# Mutations in a minibinder against a Sporolactobacillaceae monooxygenase family protein

The binder covered a largely helical, lysine- and arginine-rich surface of its target, an antibiotic biosynthesis monooxygenase family protein from Sporolactobacillaceae, and reached the neighbouring strands.

Target sequence: MFVTNACFEVDKAGEDRLKAKARKNEQDIQGASGLVSYECWRTDHKDTIEYVFVSKWEKQDHFKAWISRDAHVEEHKARRQRKKESGVEPQYPFKKTLRFYEVVEPDQTEQV

Starting binder, 64 residues: QNSFNERLYRIVMKEISFYQEIIMGIYPGDGDNDTITEEEHDIAEAAHRRLKFFQRLAEKIASQ

Co-folded model of the target and the binder:
Amino acid sequence: MFVTNACFEVDKAGEDRLKAKARKNEQDIQGASGLVSYECWRTDHKDTIEYVFVSKWEKQDHFKAWISRDAHVEEHKARRQRKKESGVEPQYPFKKTLRFYEVVEPDQTEQV
Amino acid sequence: QNSFNERLYRIVMKEISFYQEIIMGIYPGDGDNDTITEEEHDIAEAAHRRLKFFQRLAEKIASQ
């Protein structure tokens, strides 16, 4: 199994942006091919809030298809265009870290 | 049984995977990335056009 961990950190005043993202992510990912599980985790830091979006997939290829879907690419194209037209940066930018994992089976003693 | 179609399908699936990886590397998730350059956007958008081409080709081969 293939696991993704998308960590987003924002100043506490900007938490509403992460809440909106969490709602959109939950809606968009429903029914995604090969999705095993999807969770959103939240924690406080000194001056920031961190949300972690954890998705587990049957195979890496399912995640690749998900991340390259037309709707996702079109969203990036639309954001590119809005940035060109306005030049406005987000009031509360996200600090993003993306990590990928394979599921490791626990170290078990040999069966006899 | 058409072994040419099987080999062609494997080649096309490799192309699909290649362009999906390019998109994943530039558009790496659901968040905005304010550090995406105009050149990276051009590369990802071109990769998406190529991906759609090979996906249609794979569907055509699979319907044989």

Initially, binder helix 1 lay against target F63, K64, I67 and S68, and helix 2 against target D70, V73, K77 and R80. The connecting loop touched target residues including K21, H76, R79 and L98.

All structures and effects on binding were computed by a predictive model, and none was measured. Each step mutated the binder and was compared with the reference, the best design up to that point.

## G29V

Predicted binding was stronger with G29V. The loop glycine had only grazed the target, whereas valine packed against target strand residues F8 and L98 and formed a backbone hydrogen bond to target H76. A small hydrophobic side chain probably filled space that glycine left empty. This design became the reference.

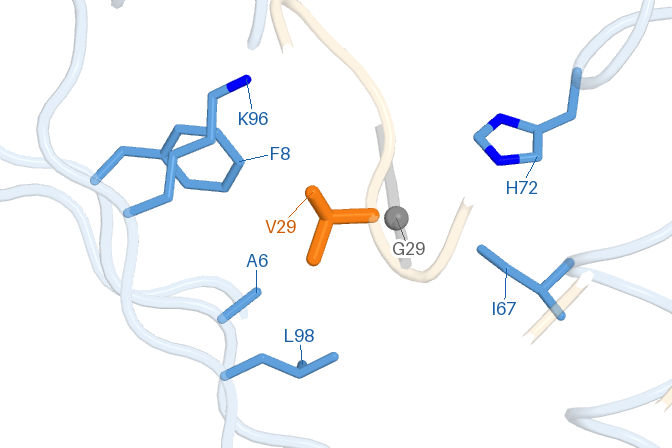
G29V near target F8, H72 and L98, with the old side chain gray, the new one orange and target residues blue. Each close-up shows one of several predicted models, with close polar atoms joined by dashes; the description keeps to bonds found in a majority of the models.

## H48D

H48D was disfavored by the calculation and was not kept. In helix 2, histidine had hydrogen-bonded to target D70 and packed against D70 and V73. Aspartate retained the V73 contact and paired with target K77, but placed its negative charge near target D70 and E74, which probably outweighed the new salt bridge.

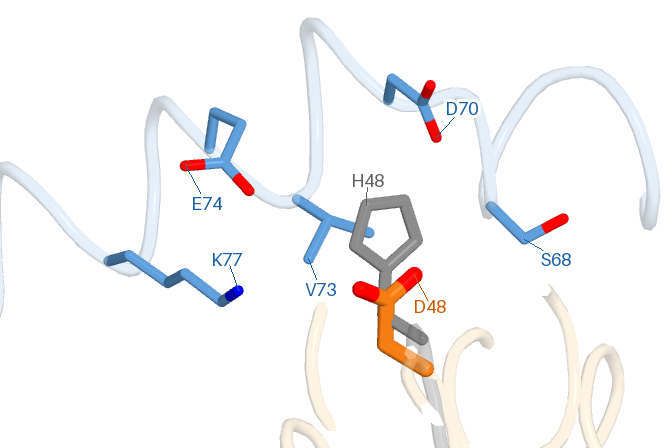
H48D beside target D70, V73, E74 and K77.

## H48R

With H48R, the modelled interface deteriorated sharply, and histidine stayed. Arginine formed salt bridges with target D70 and E74 but approached the like-charged K77, and binder V29 lost its backbone hydrogen bond to target H76. This patch of mixed charge seemed to suit a largely neutral histidine better than either charge.

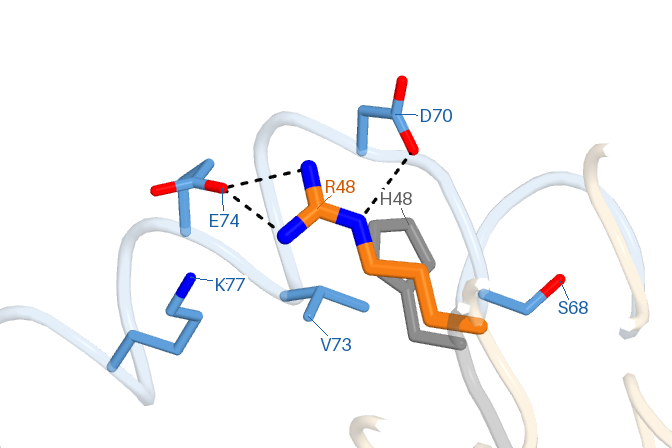
H48R beside target D70, E74 and K77.

## N33D

N33D made predicted binding much stronger. The loop asparagine had made only marginal contact with target H76 and K96. Aspartate, similar in size but charged, formed a salt bridge with K96 and packed against it and target F8, plausibly anchoring the loop to the strands.

Other contacts rearranged. Binder Q20 gained a hydrogen bond to target S68, and binder M24 moved from target K64 and I67 to F100. Binder V29 gained packing against target K21 while losing its hydrogen bond to H76. G29V/N33D became the reference.

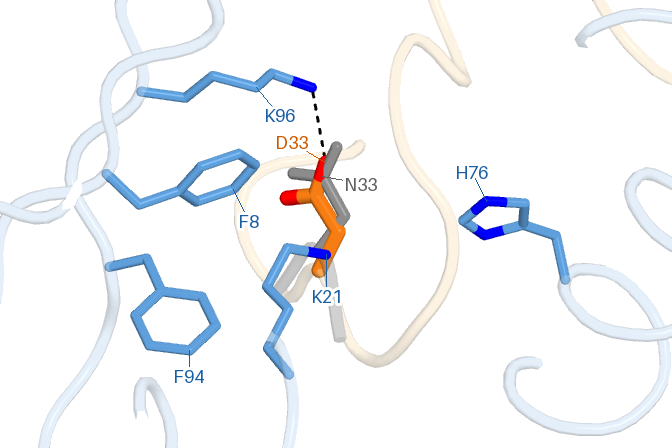
N33D near target F8, H76 and K96, with the old binder superimposed on the new pose.

## D34E

D34E was far inferior by the score and was discarded. The loop aspartate had paired with target R17, hydrogen-bonded to the backbone of target F94, and packed against P90, P93 and F94. Glutamate kept only the P93 contact. Because the charge was unchanged, the extra methylene probably put the carboxylate out of register with its partners.

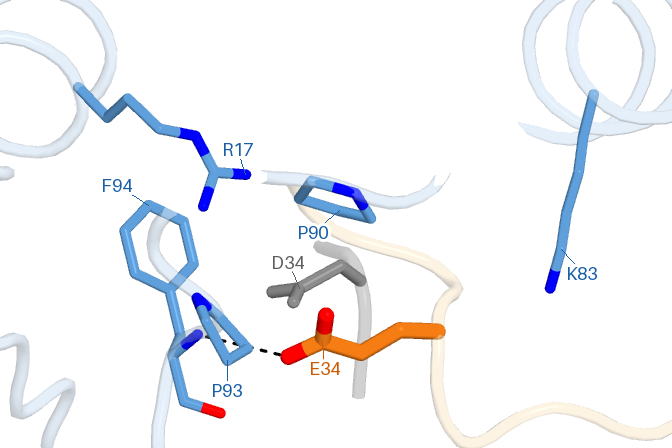
D34E near target R17, P90, P93 and F94.

## D33Q

The calculation strongly disfavored D33Q, so aspartate remained. Glutamine gave up the target K96 salt bridge and F8 packing, instead hydrogen-bonding to the backbone of target H76 and R80 and resting against R79. Neither amide tried here matched aspartate, suggesting that the charge held this residue against the strands.

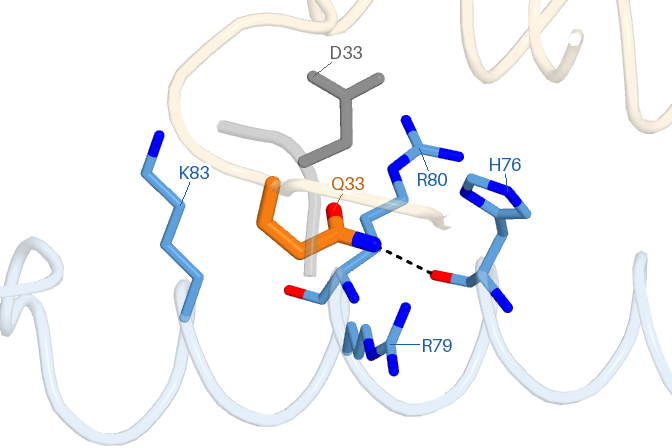
D33Q near target H76, R79 and R80, with the old binder superimposed on the new pose.

## P28E

Predicted binding was weaker with P28E, which was dropped. The loop proline had packed against target L98. Glutamate touched target I67 and paired with K96, but the pose shifted and binder Y27 lost its backbone hydrogen bond to target H72. The salt bridge apparently did not compensate for losing proline's restraint on the loop.

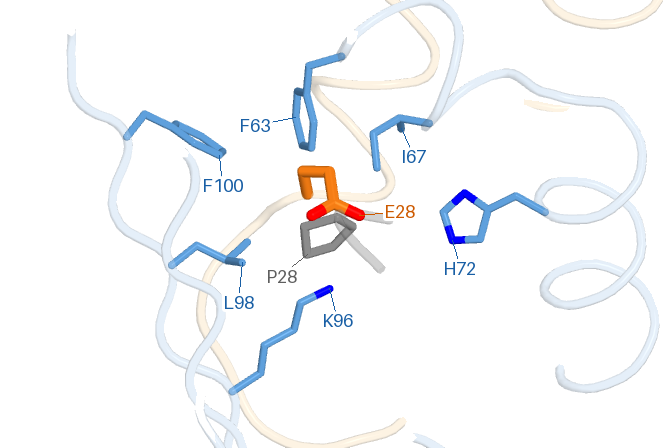
P28E near target I67, K96 and L98.

## D34R

D34R was predicted to be very harmful and was not retained. Like glutamate, arginine touched only target P93, losing the R17 salt bridge and the hydrogen bond to F94. A long cation was a poor substitute for an acid facing arginine, and both replacements pointed to a need for aspartate's short reach.

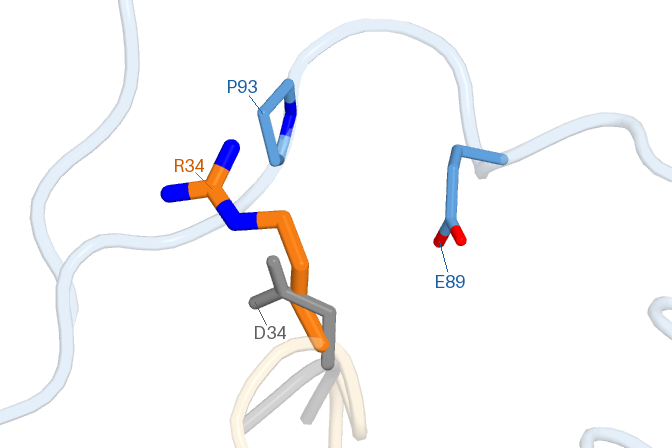
D34R near target E89 and P93, with the old binder superimposed on the new pose.

## D32E

D32E was predicted to be harmless but brought no gain, so the reference stood. Glutamate preserved this loop residue's salt bridge with target R17 and backbone hydrogen bond to target K21, losing only the packing against R79. Unlike position 34, this site accommodated a longer acid.

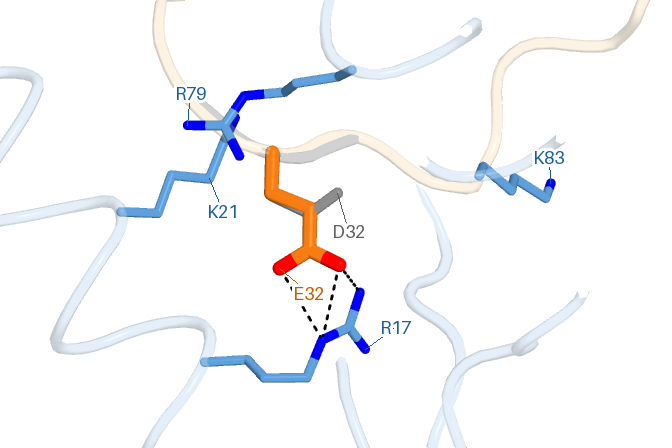
D32E near target R17, K21 and R79.

## E45Q

The modelled interface deteriorated markedly with E45Q, and glutamate was retained. This helix 2 residue still packed against target K77, but its salt bridge with target R80 became a hydrogen bond. Between two basic residues, the lost charge was the likely cause, although distant contacts also disappeared, including the bond from binder Q20 to target S68.

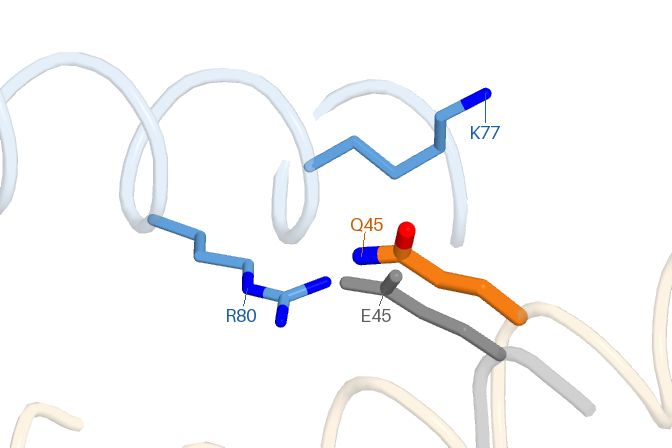
E45Q beside target K77 and R80.

## N2S

N2S left predicted binding essentially unchanged and was not adopted. Neither residue made a persistent target contact from this position near the binder's N terminus, consistent with the lack of effect.

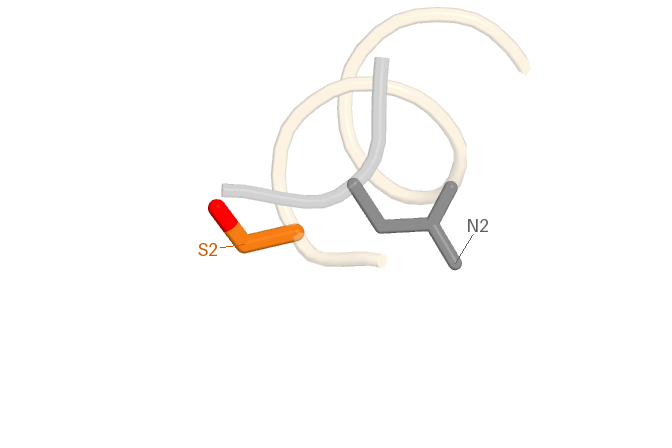
N2S, with no target residue close enough to be drawn.

## P28V

Predicted binding was much weaker with P28V, which was set aside. Valine kept the target L98 contact and added I67 packing and a backbone hydrogen bond to K96. However, binder Y27 lost its bond to target H72, and binder V29 left target F8. Hydrophobic contact thus seemed unable to replace proline's shaping of the loop.

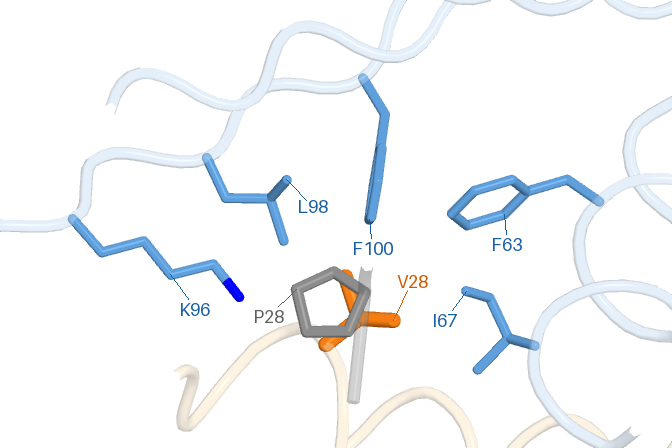
P28V near target I67, K96 and L98.

## T35S

T35S proved far inferior by the score, leaving the reference unchanged. The loop threonine had packed along target F94, K95 and K96 and hydrogen-bonded to K96, whereas serine held no stable contact. Threonine's methyl group probably supplied packing and helped to orient the hydroxyl.

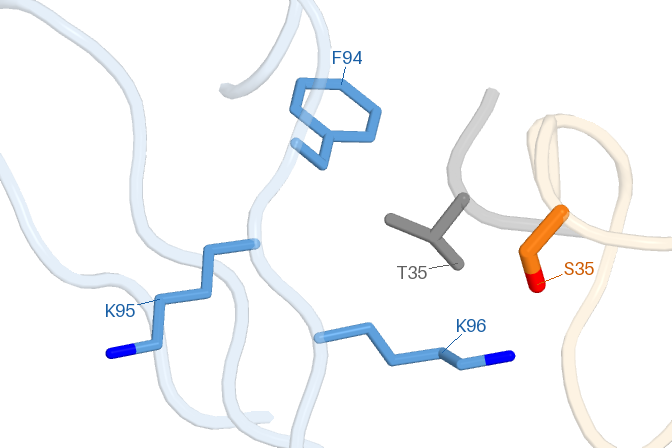
T35S beside target F94, K95 and K96.

## P28K

P28K was strongly disfavored by the calculation, and proline stayed. Lysine merely brushed target I67 and L98. All three replacements at this position cost binder Y27 its backbone hydrogen bond to target H72, supporting the inference that proline positioned its neighbour.

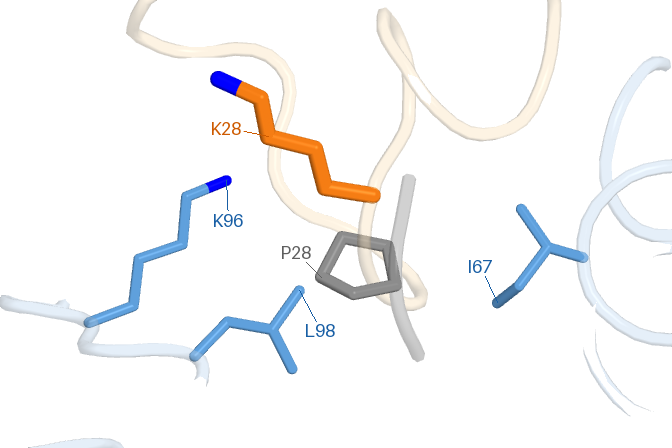
P28K near target I67, K96 and L98.

## D32N

With D32N, predicted binding became much weaker, so it was not carried forward. Asparagine lost the contacts with target R17, K21 and R79 and only skimmed F94. Since glutamate had been tolerated, negative charge appeared to matter more here than length.

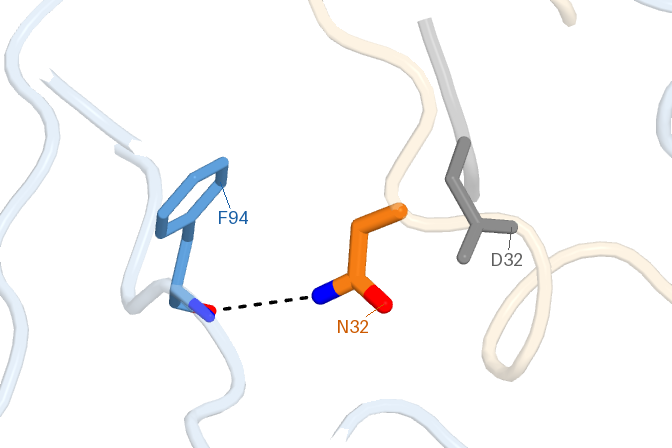
D32N near target F94, with the old binder superimposed on the new pose.

## Y27N

Y27N was predicted to be very harmful and was discarded. The loop tyrosine had packed against target H72, V73 and H76, with a backbone hydrogen bond to H72. The mutant could not be placed on the target with confidence, so its contacts were uncertain. Loss of the broad aromatic surface was a plausible cause.

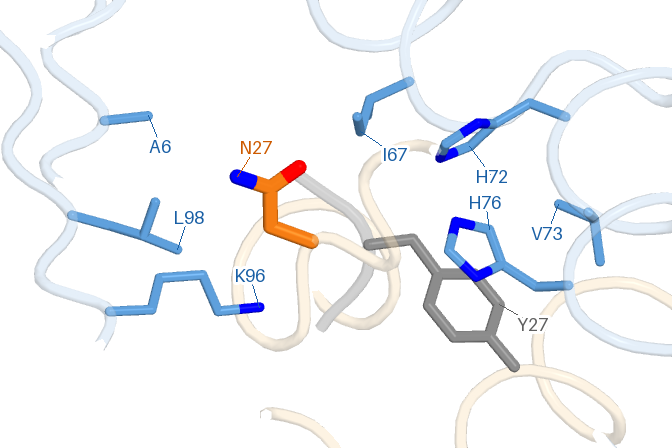
Y27N near target H72, V73 and H76.

## V29F

The modelled interface deteriorated with V29F, and valine was kept. Valine had packed against target F8 and K21. Phenylalanine reached target A6, F8, K96 and L98 and made backbone hydrogen bonds to H72 and H76. These richer contacts did not explain the decline, but the ring may have displaced its neighbours: binder Y27 lost packing against target H72, and binder D30 lost a backbone hydrogen bond to target N25.

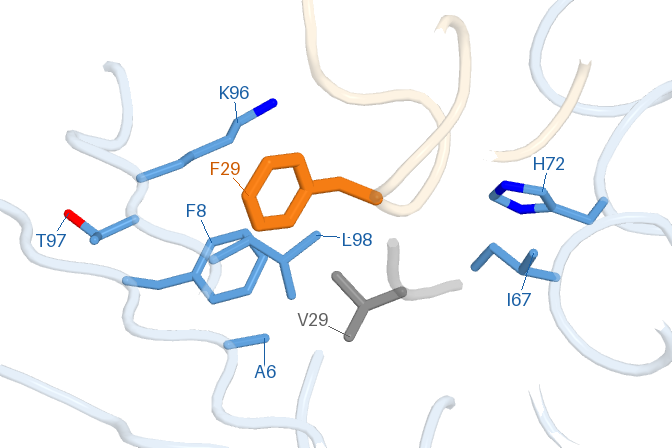
V29F near target A6, F8, K96 and L98.

## G29V/N33D

The best design overall was G29V/N33D. Its predicted binding was much stronger than that of the starting binder, and its interface was modelled with confidence.

Final binder: QNSFNERLYRIVMKEISFYQEIIMGIYPVDGDDDTITEEEHDIAEAAHRRLKFFQRLAEKIASQ

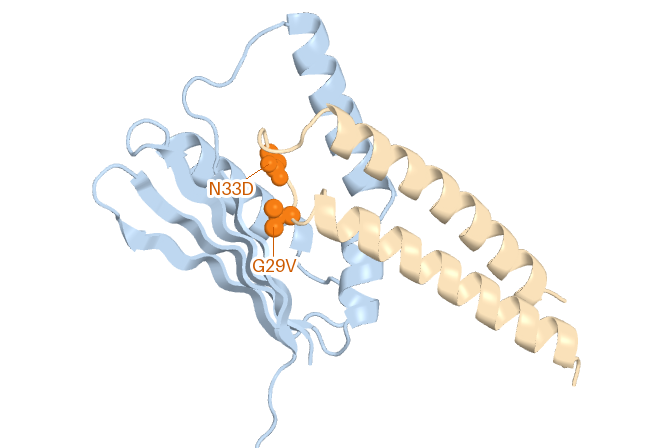
The final complex, with the target pale blue, the binder pale orange and the side chains at G29V and N33D as orange spheres.

## What the predictions favored on this target

The predictions favored an acidic, precisely shaped binder loop. Position 33 called for aspartate against target K96, position 34 for aspartate against target R17 and the F94 backbone, and position 32 for either acid facing R17. Packing was best served by tyrosine at 27 against target H72, V73 and H76, proline at 28 against L98, valine at 29 against F8, and threonine at 35 along F94 to K96.

In binder helix 2, the calculation preferred glutamate at 45 against target R80 and histidine at 48 beside target D70. Binder S17, Q20, E21 and M24 held helix 1 against the target but were not varied.

The changes to avoid, by prediction, were neutralizing the acids at binder positions 32, 33 or 45, lengthening residue 34, replacing proline 28, shrinking residues 27 or 35, and placing either charge at 48. Position 29 favored moderate bulk over glycine or phenylalanine. New contacts at a mutated residue often failed to help when the rest of the loop lost its own.